Side-chain swaps in a minibinder against a heavy metal-responsive regulator

The surface this binder covered was mostly helical, with adjoining strand and loop, and rich in arginine, lysine and tyrosine. It belonged to a heavy metal-responsive transcriptional regulator from a Chloroflexota bacterium. All structures and binding changes here were computed, and none was measured at the bench.

Target sequence: MSKPRDRLRIGDVARESGVSVKALRYYETLGLVSPSGRTEAGYRLYSDDSLDRLRFVHQAQALGLPLRDIGEIIRIREGGRTPCEHVRGLVARQITALDAKVEQLDDLRRRLVALQSSLQQSDNGQLAAGIICPCLQAESEHSSVNGQHRAEPGLARHWTGRGPSTVTA

Starting binder, 82 residues: QFLLFDSEEQREHAKEFFRTLDELFDELSEKLGFDIDEDGGEDGDAAFNGVIQYVRRRFSPYFSEDQMDYLFAAYLQRNDDQ

Co-folded model of the target and the binder:
Amino acid sequence: MSKPRDRLRIGDVARESGVSVKALRYYETLGLVSPSGRTEAGYRLYSDDSLDRLRFVHQAQALGLPLRDIGEIIRIREGGRTPCEHVRGLVARQITALDAKVEQLDDLRRRLVALQSSLQQSDNGQLAAGIICPCLQAESEHSSVNGQHRAEPGLARHWTGRGPSTVTA
Amino acid sequence: QFLLFDSEEQREHAKEFFRTLDELFDELSEKLGFDIDEDGGEDGDAAFNGVIQYVRRRFSPYFSEDQMDYLFAAYLQRNDDQ
Repeated sequence: MSKPRDRLRIGDVARESGVSVKALRYYETLGLVSPSGRTEAGYRLYSDDSLDRLRFVHQAQALGLPLRDIGEIIRIREGGRTPCEHVRGLVARQITALDAKVEQLDDLRRRLVALQSSLQQSDNGQLAAGIICPCLQAESEHSSVNGQHRAEPGLARHWTGRGPSTVTA
Repeated sequence: QFLLFDSEEQREHAKEFFRTLDELFDELSEKLGFDIDEDGGEDGDAAFNGVIQYVRRRFSPYFSEDQMDYLFAAYLQRNDDQ
């Protein structure tokens, strides 16, 4: 236990890290993990440092960092530098991206609340019976901008999708 | 990754992404004796990387690079429950 291991096979690493063999091979292509050597037959060998690195990758993924950004952090550390400033920048950008999404969702929620109130207050049932979206037929006493909904066409494609089950969620 | 898929069309492309990987890895296993669940050494690496690069190119119009990295990681990990 106290002696560092340096001849772990990929199956041993998968078992101890919880990362599948297939995912380990993919992580290698991204520079997230590297074998410390290979057997005579060409099979990968790993060390305890490899397991430590995989633990870091998992922690960073849990924060929502893209795998390529995680790879950059690792490259800075391997260059002998402390990556704290780079990590700080990545985290700040992730928080900003999250804040923007929260604001977009909250704006949508506010618009639906306003529509709900409008439908309840404008002639219960009659506008709904004759017109599906009364707020889209805003009165023309304001001749400016036609009162259109300003949703971005591409926004619905990016934020309302449902992805497969993932470890990052 | 907080940029999740936001449309039924994009979710359908993700399903096709996974189906394409299933088909290609099954074909490699059948035709070349490649076992994706084992360390295939250098020959296995070439086959594996070939599949990854083909799928990345085929689906590049539908997903960003970060999204594809997410999909690859999710696919390749999914055989471990959760």

In the starting model, an acidic loop and the start of the binder's second helix faced the target's K22, R25, R38 and R44, while its second and third helices gathered around target Y26. Each mutant carried one swap and was compared with the template, meaning the best design so far. A swap was carried forward only if it beat the template.

Mutant 1. G to P at position 44 changed a second-helix glycine whose backbone hydrogen-bonded to target R25. This form was predicted to perform on a par with the template. The binder shifted and proline only grazed R25, so that hydrogen bond was apparently dispensable.

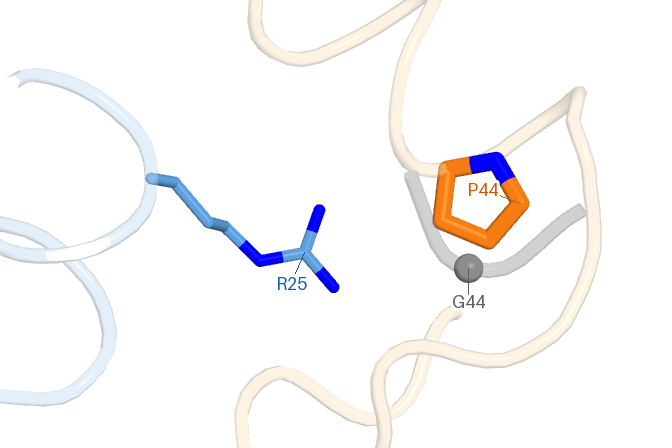
G to P at position 44 beside target R25, with the old side chain gray, the new one orange and target residues blue. These views use one predicted model apiece and draw its polar contacts as dashes; the text counts only contacts that most of the models share.

Mutant 2. Q to P at position 1 altered the binder's first residue, which just brushed target G64. With this swap, modelled binding held steady. Proline found no lasting partner, and a loose chain end probably had little to contribute either way.

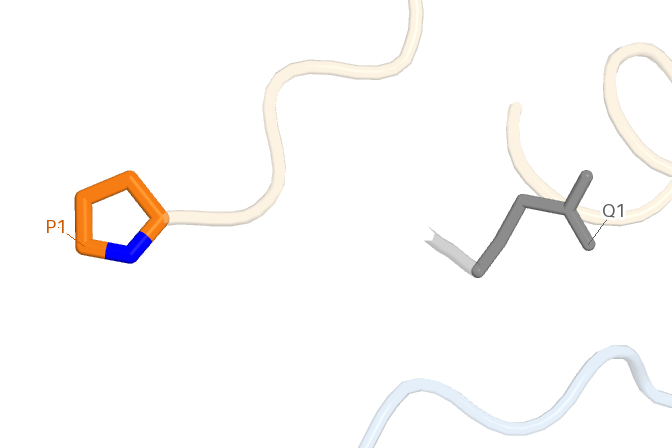
Q to P at position 1, with the old binder overlaid on the new pose and no target residue near enough to draw.

Mutant 3. G to M at position 41 added a side chain to a loop lightly touching target R38, G42 and Y43. Predicted binding appeared unaffected. The binder moved, bringing its F48 against target T29, but methionine only skimmed target A41 and seemed to find no pocket to fill.

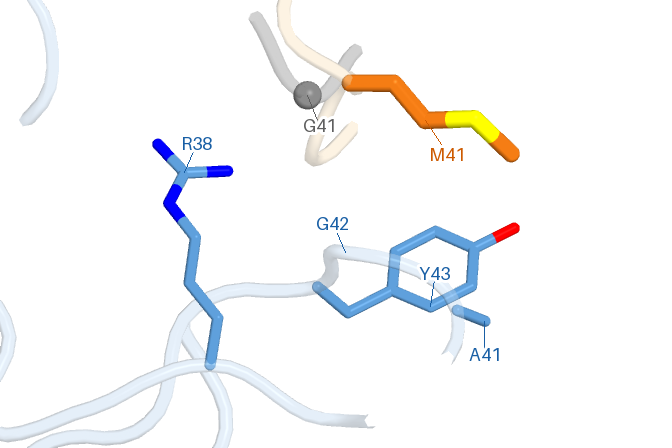
G to M at position 41, with target R38, A41, G42 and Y43.

Mutant 4. D to S at position 6 removed a loop charge that had no consistent target partner. The complex was expected to form as readily as before. Serine brushed W159 and S165 in the target's tail, and binder D69 settled against target R68, both presumably too minor to matter.

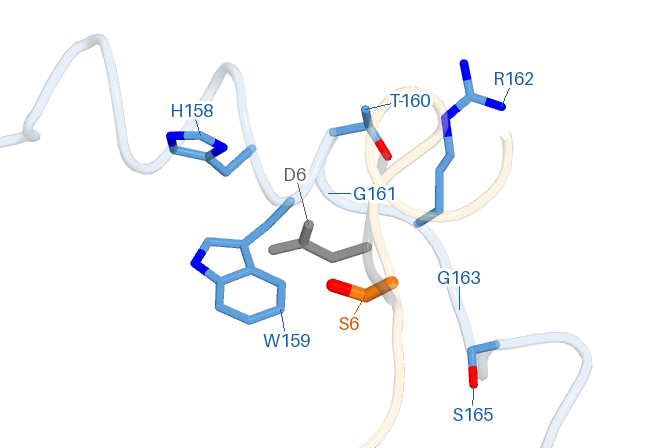
D to S at position 6, with target H158 through G163 and S165.

Mutant 5. N to Y at position 49 enlarged a second-helix residue that had faint contact with target T29. The mutant matched the template in predicted binding. Tyrosine rested against T29 as the binder repositioned. As with mutant 3, reaching this threonine brought no gain, perhaps because it lay at the rim of the site.

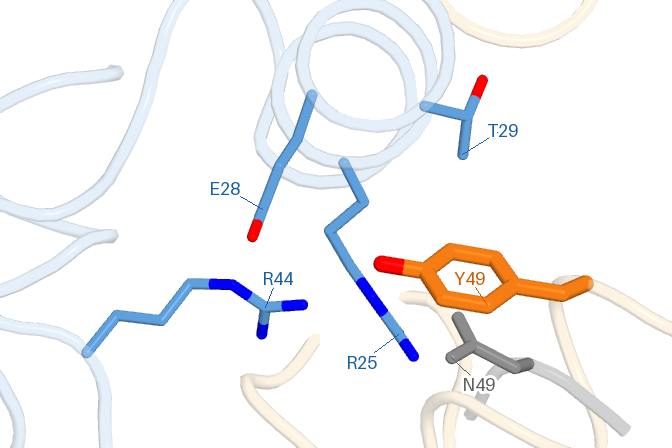
N to Y at position 49, with target R25, E28, T29 and R44.

Mutant 6. M to L at position 68 replaced a third-helix residue that grazed target Y26. Computed recognition of the target equalled the template's. Leucine grazed the same ring, so one hydrophobic side chain apparently stood in for another.

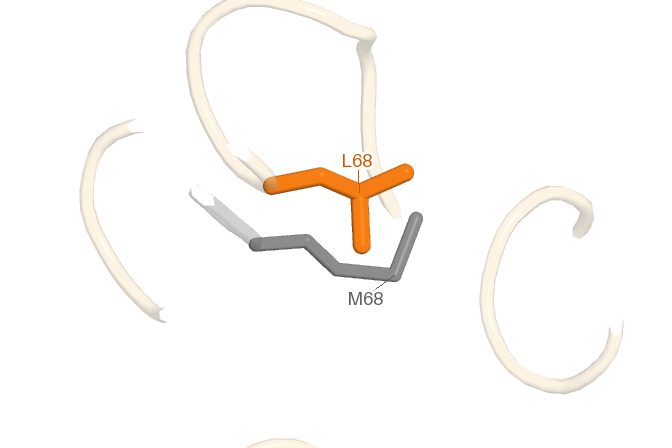
M to L at position 68, with no target residue close enough to show.

Mutant 7. F to N at position 5 took an aromatic ring from a loop position with no stable target contact. The asparagine form performed level with the template in the prediction. It was equally unengaged, which probably explained the tie, although binder D69 again leaned on target R68.

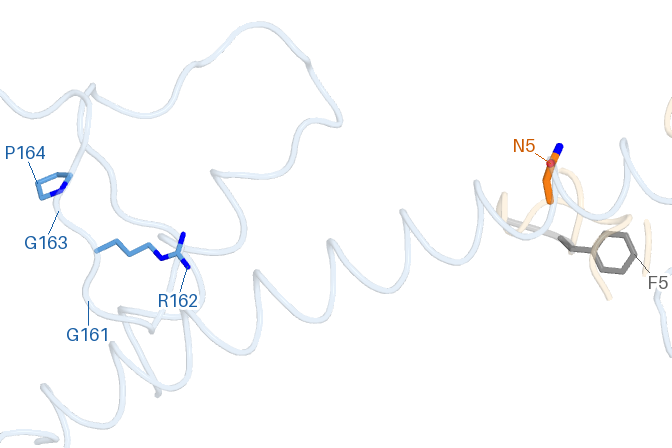
F to N at position 5, with target G161, R162, G163 and P164.

Mutant 8. E to A at position 42 trimmed a second-helix glutamate in slight contact with target R38 and G42. Predicted binding stayed where it was. The binder shifted and alanine made no regular contact. The glutamate had formed no salt bridge, and merely sitting near an arginine seemed worth little.

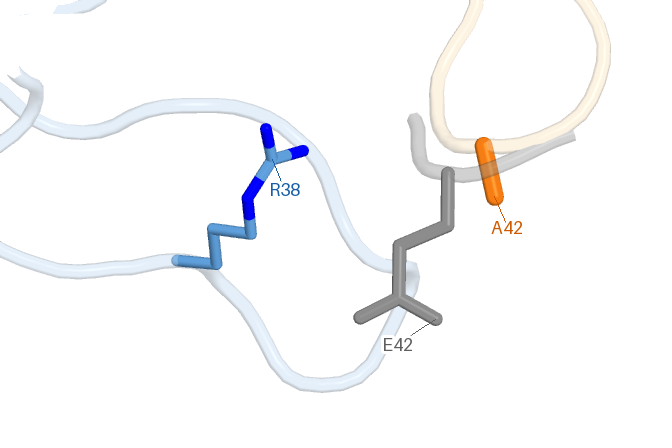
E to A at position 42, with target R38.

Mutant 9. E to A at position 65 removed a third-helix salt bridge to target R68. In the model, binding appeared unchanged. Alanine lost touch with the target, the binder moved, and its D69 also lost its bridge to R68. However, binder R56 no longer sat near that arginine, so relief from like-charge repulsion may have offset the losses.

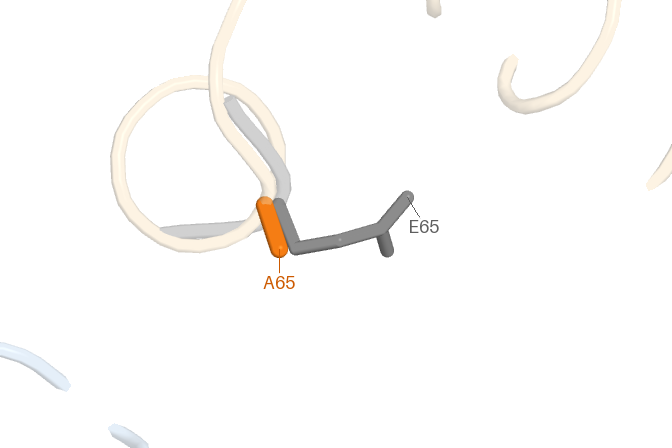
E to A at position 65, with the old binder overlaid on the new pose and no target residue within drawing range.

Mutant 10. I to F at position 36 changed a loop residue that lay against target K22. The complex was predicted to form more readily, and this mutant became the template. Phenylalanine kept the K22 contact, and as the binder shifted, its backbone at position 36 gained a hydrogen bond to target R25. A flat ring suits the long hydrocarbon stem of lysine, and it may have seated the loop better.

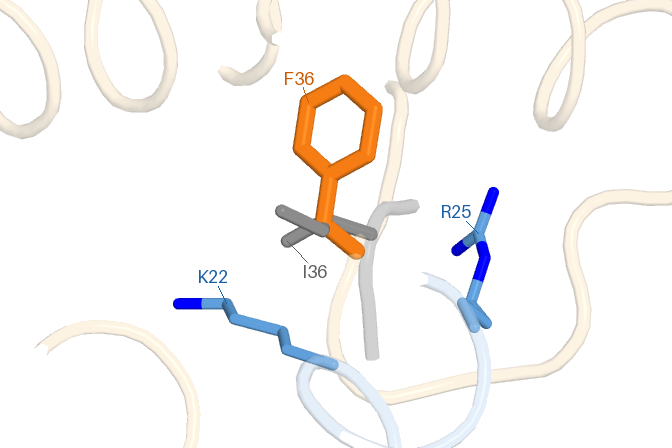
I to F at position 36, with target K22 and R25.

Mutant 11. A to V at position 73, made with F36 in place, enlarged a third-helix residue that only brushed target Y26, Y27, Q61 and L67. This mutant outperformed the template in predicted binding and replaced it. Valine nestled against both tyrosines, probably filling space that alanine had left open. The binder moved as well, and the gain came despite the loss of a salt bridge that its D6 had made to target K101 in the previous template.

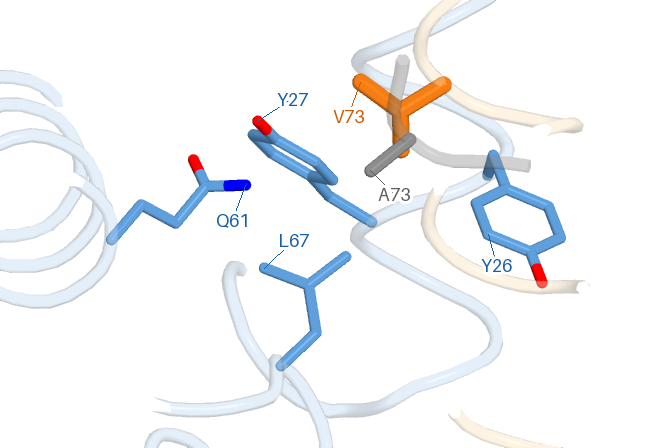
A to V at position 73, with target Y26, Y27, Q61 and L67.

Mutant 12. L to M at position 76 altered a third-helix residue that pressed against target K22, A23 and Y26 and hydrogen-bonded through its backbone to target S20. Modelled recognition was equal to that of the template, now carrying F36 and V73. Methionine kept all but the Y26 contact, while binder F36 came away from K22. The contacts did not explain why those losses cost nothing.

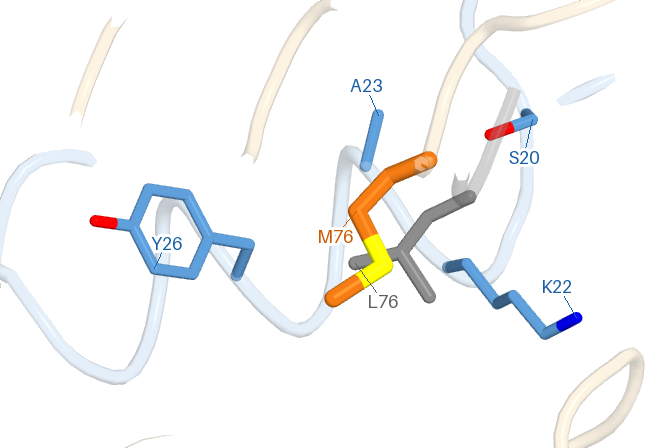
L to M at position 76, with target S20, K22, A23 and Y26.

Mutant 13. D to E at position 35 lengthened a loop acid that glanced off target R25. The longer form was predicted to do about as well as the template. Glutamate touched R25 just as lightly, so the extra reach evidently bought no salt bridge.

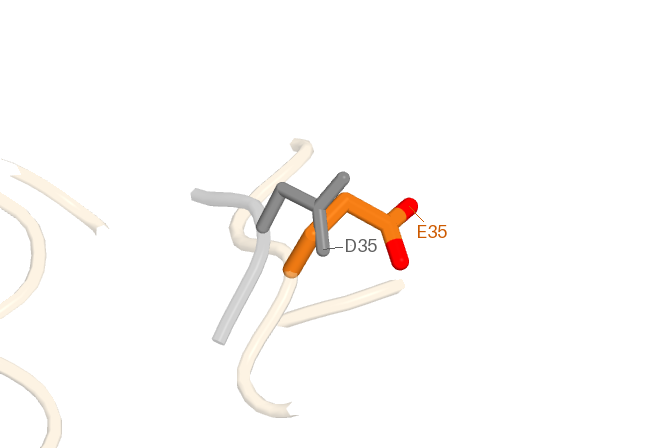
D to E at position 35, with no target residue near enough to appear.

Mutant 14. D to G at position 69 deleted a third-helix side chain that hydrogen-bonded to target Y26 and formed a salt bridge with target R68. Computed binding held steady. Glycine merely skimmed target Y26, Q61 and L67, and binder R56 lost its own hydrogen bond to Y26. Exposed polar bonds compete with water, which might explain their small net value here.

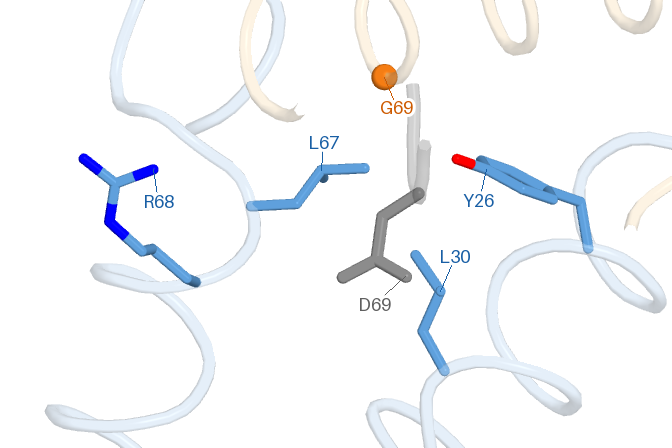
D to G at position 69, with target Y26, L30, L67 and R68.

Mutant 15. G to R at position 40 put a positive charge at a loop site that grazed target R25. Predicted binding appeared neither enhanced nor diminished. Arginine lay against target Y43, while binder G44 lost its backbone hydrogen bond to R25. The two changes may have cancelled, or, as mutant 1 suggested for that bond, neither counted for much.

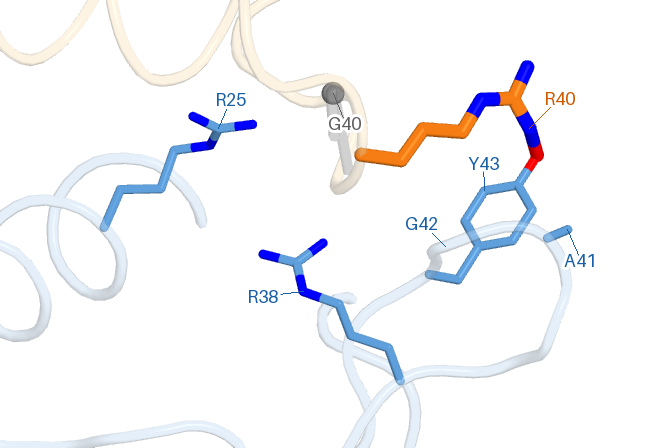
G to R at position 40, with target R25, R38, A41, G42 and Y43.

Mutant 16. F to Y at position 48 added a hydroxyl to a second-helix ring lying against target K22, R25 and Y26. The complex was expected to form about as easily as the template's. Tyrosine kept those contacts and hydrogen-bonded to the target backbone at K22 and Y26, while the binder shifted and its D69 pressed against target Y26. The cost of stripping water from the hydroxyl may have consumed the benefit.

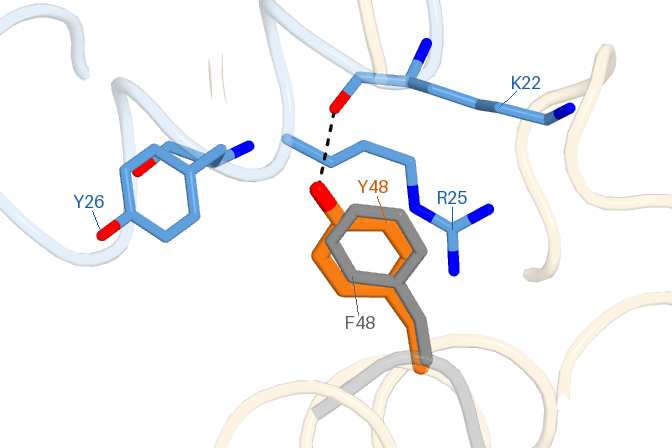
F to Y at position 48, with target K22, R25 and Y26.

Mutant 17. E to Q at position 38 neutralized a loop residue whose backbone hydrogen-bonded to target R25. The mutant tied with the template in predicted binding. Glutamine kept that bond, as would be expected of an interaction that did not use the side chain.

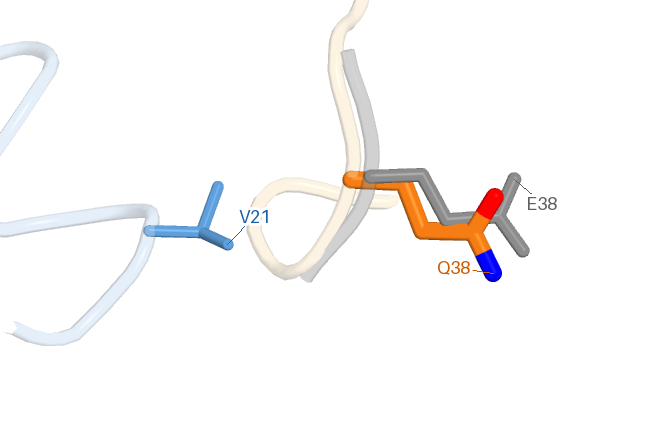
E to Q at position 38, with target V21.

The best design overall was mutant 11, carrying I to F at position 36 and A to V at position 73. It was predicted to bind far better than the starting design, with a confidently modelled interface.

Final binder: QFLLFDSEEQREHAKEFFRTLDELFDELSEKLGFDFDEDGGEDGDAAFNGVIQYVRRRFSPYFSEDQMDYLFVAYLQRNDDQ

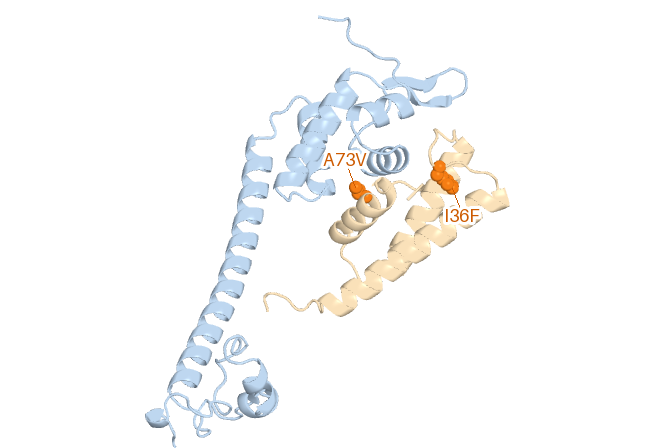
The whole final complex, with the target pale blue, the binder pale orange and the side chains that differ from the start as orange spheres.

For this target, the predictions favored close hydrophobic packing around its K22, Y26 and Y27. That meant an aromatic ring at binder position 36 and a small branched side chain at 73, alongside F48, I52, F72 and L76 around target Y26. Position 48 accepted either phenylalanine or tyrosine, and 76 either leucine or methionine.

Acidic side chains complemented the basic patch in the final model. Binder D37 and D80 paired with target K22, binder D39 with target R44, and binder D45 with target R25, R38 and R44, while binder Q77 hydrogen-bonded to the target backbone at G18 and S20. None of these was swapped, so their individual worth remained untested.

No swap was clearly harmful in the predictions, so the things to avoid were mainly unproductive ones: remodelling the binder's N-terminal loop, adding bulk at its positions 40, 41 or 49, or relying on extra polar bonds. The acids at binder positions 65 and 69 could each be removed without predicted loss, whereas both predicted gains came from enlarging a hydrophobic side chain already facing the target.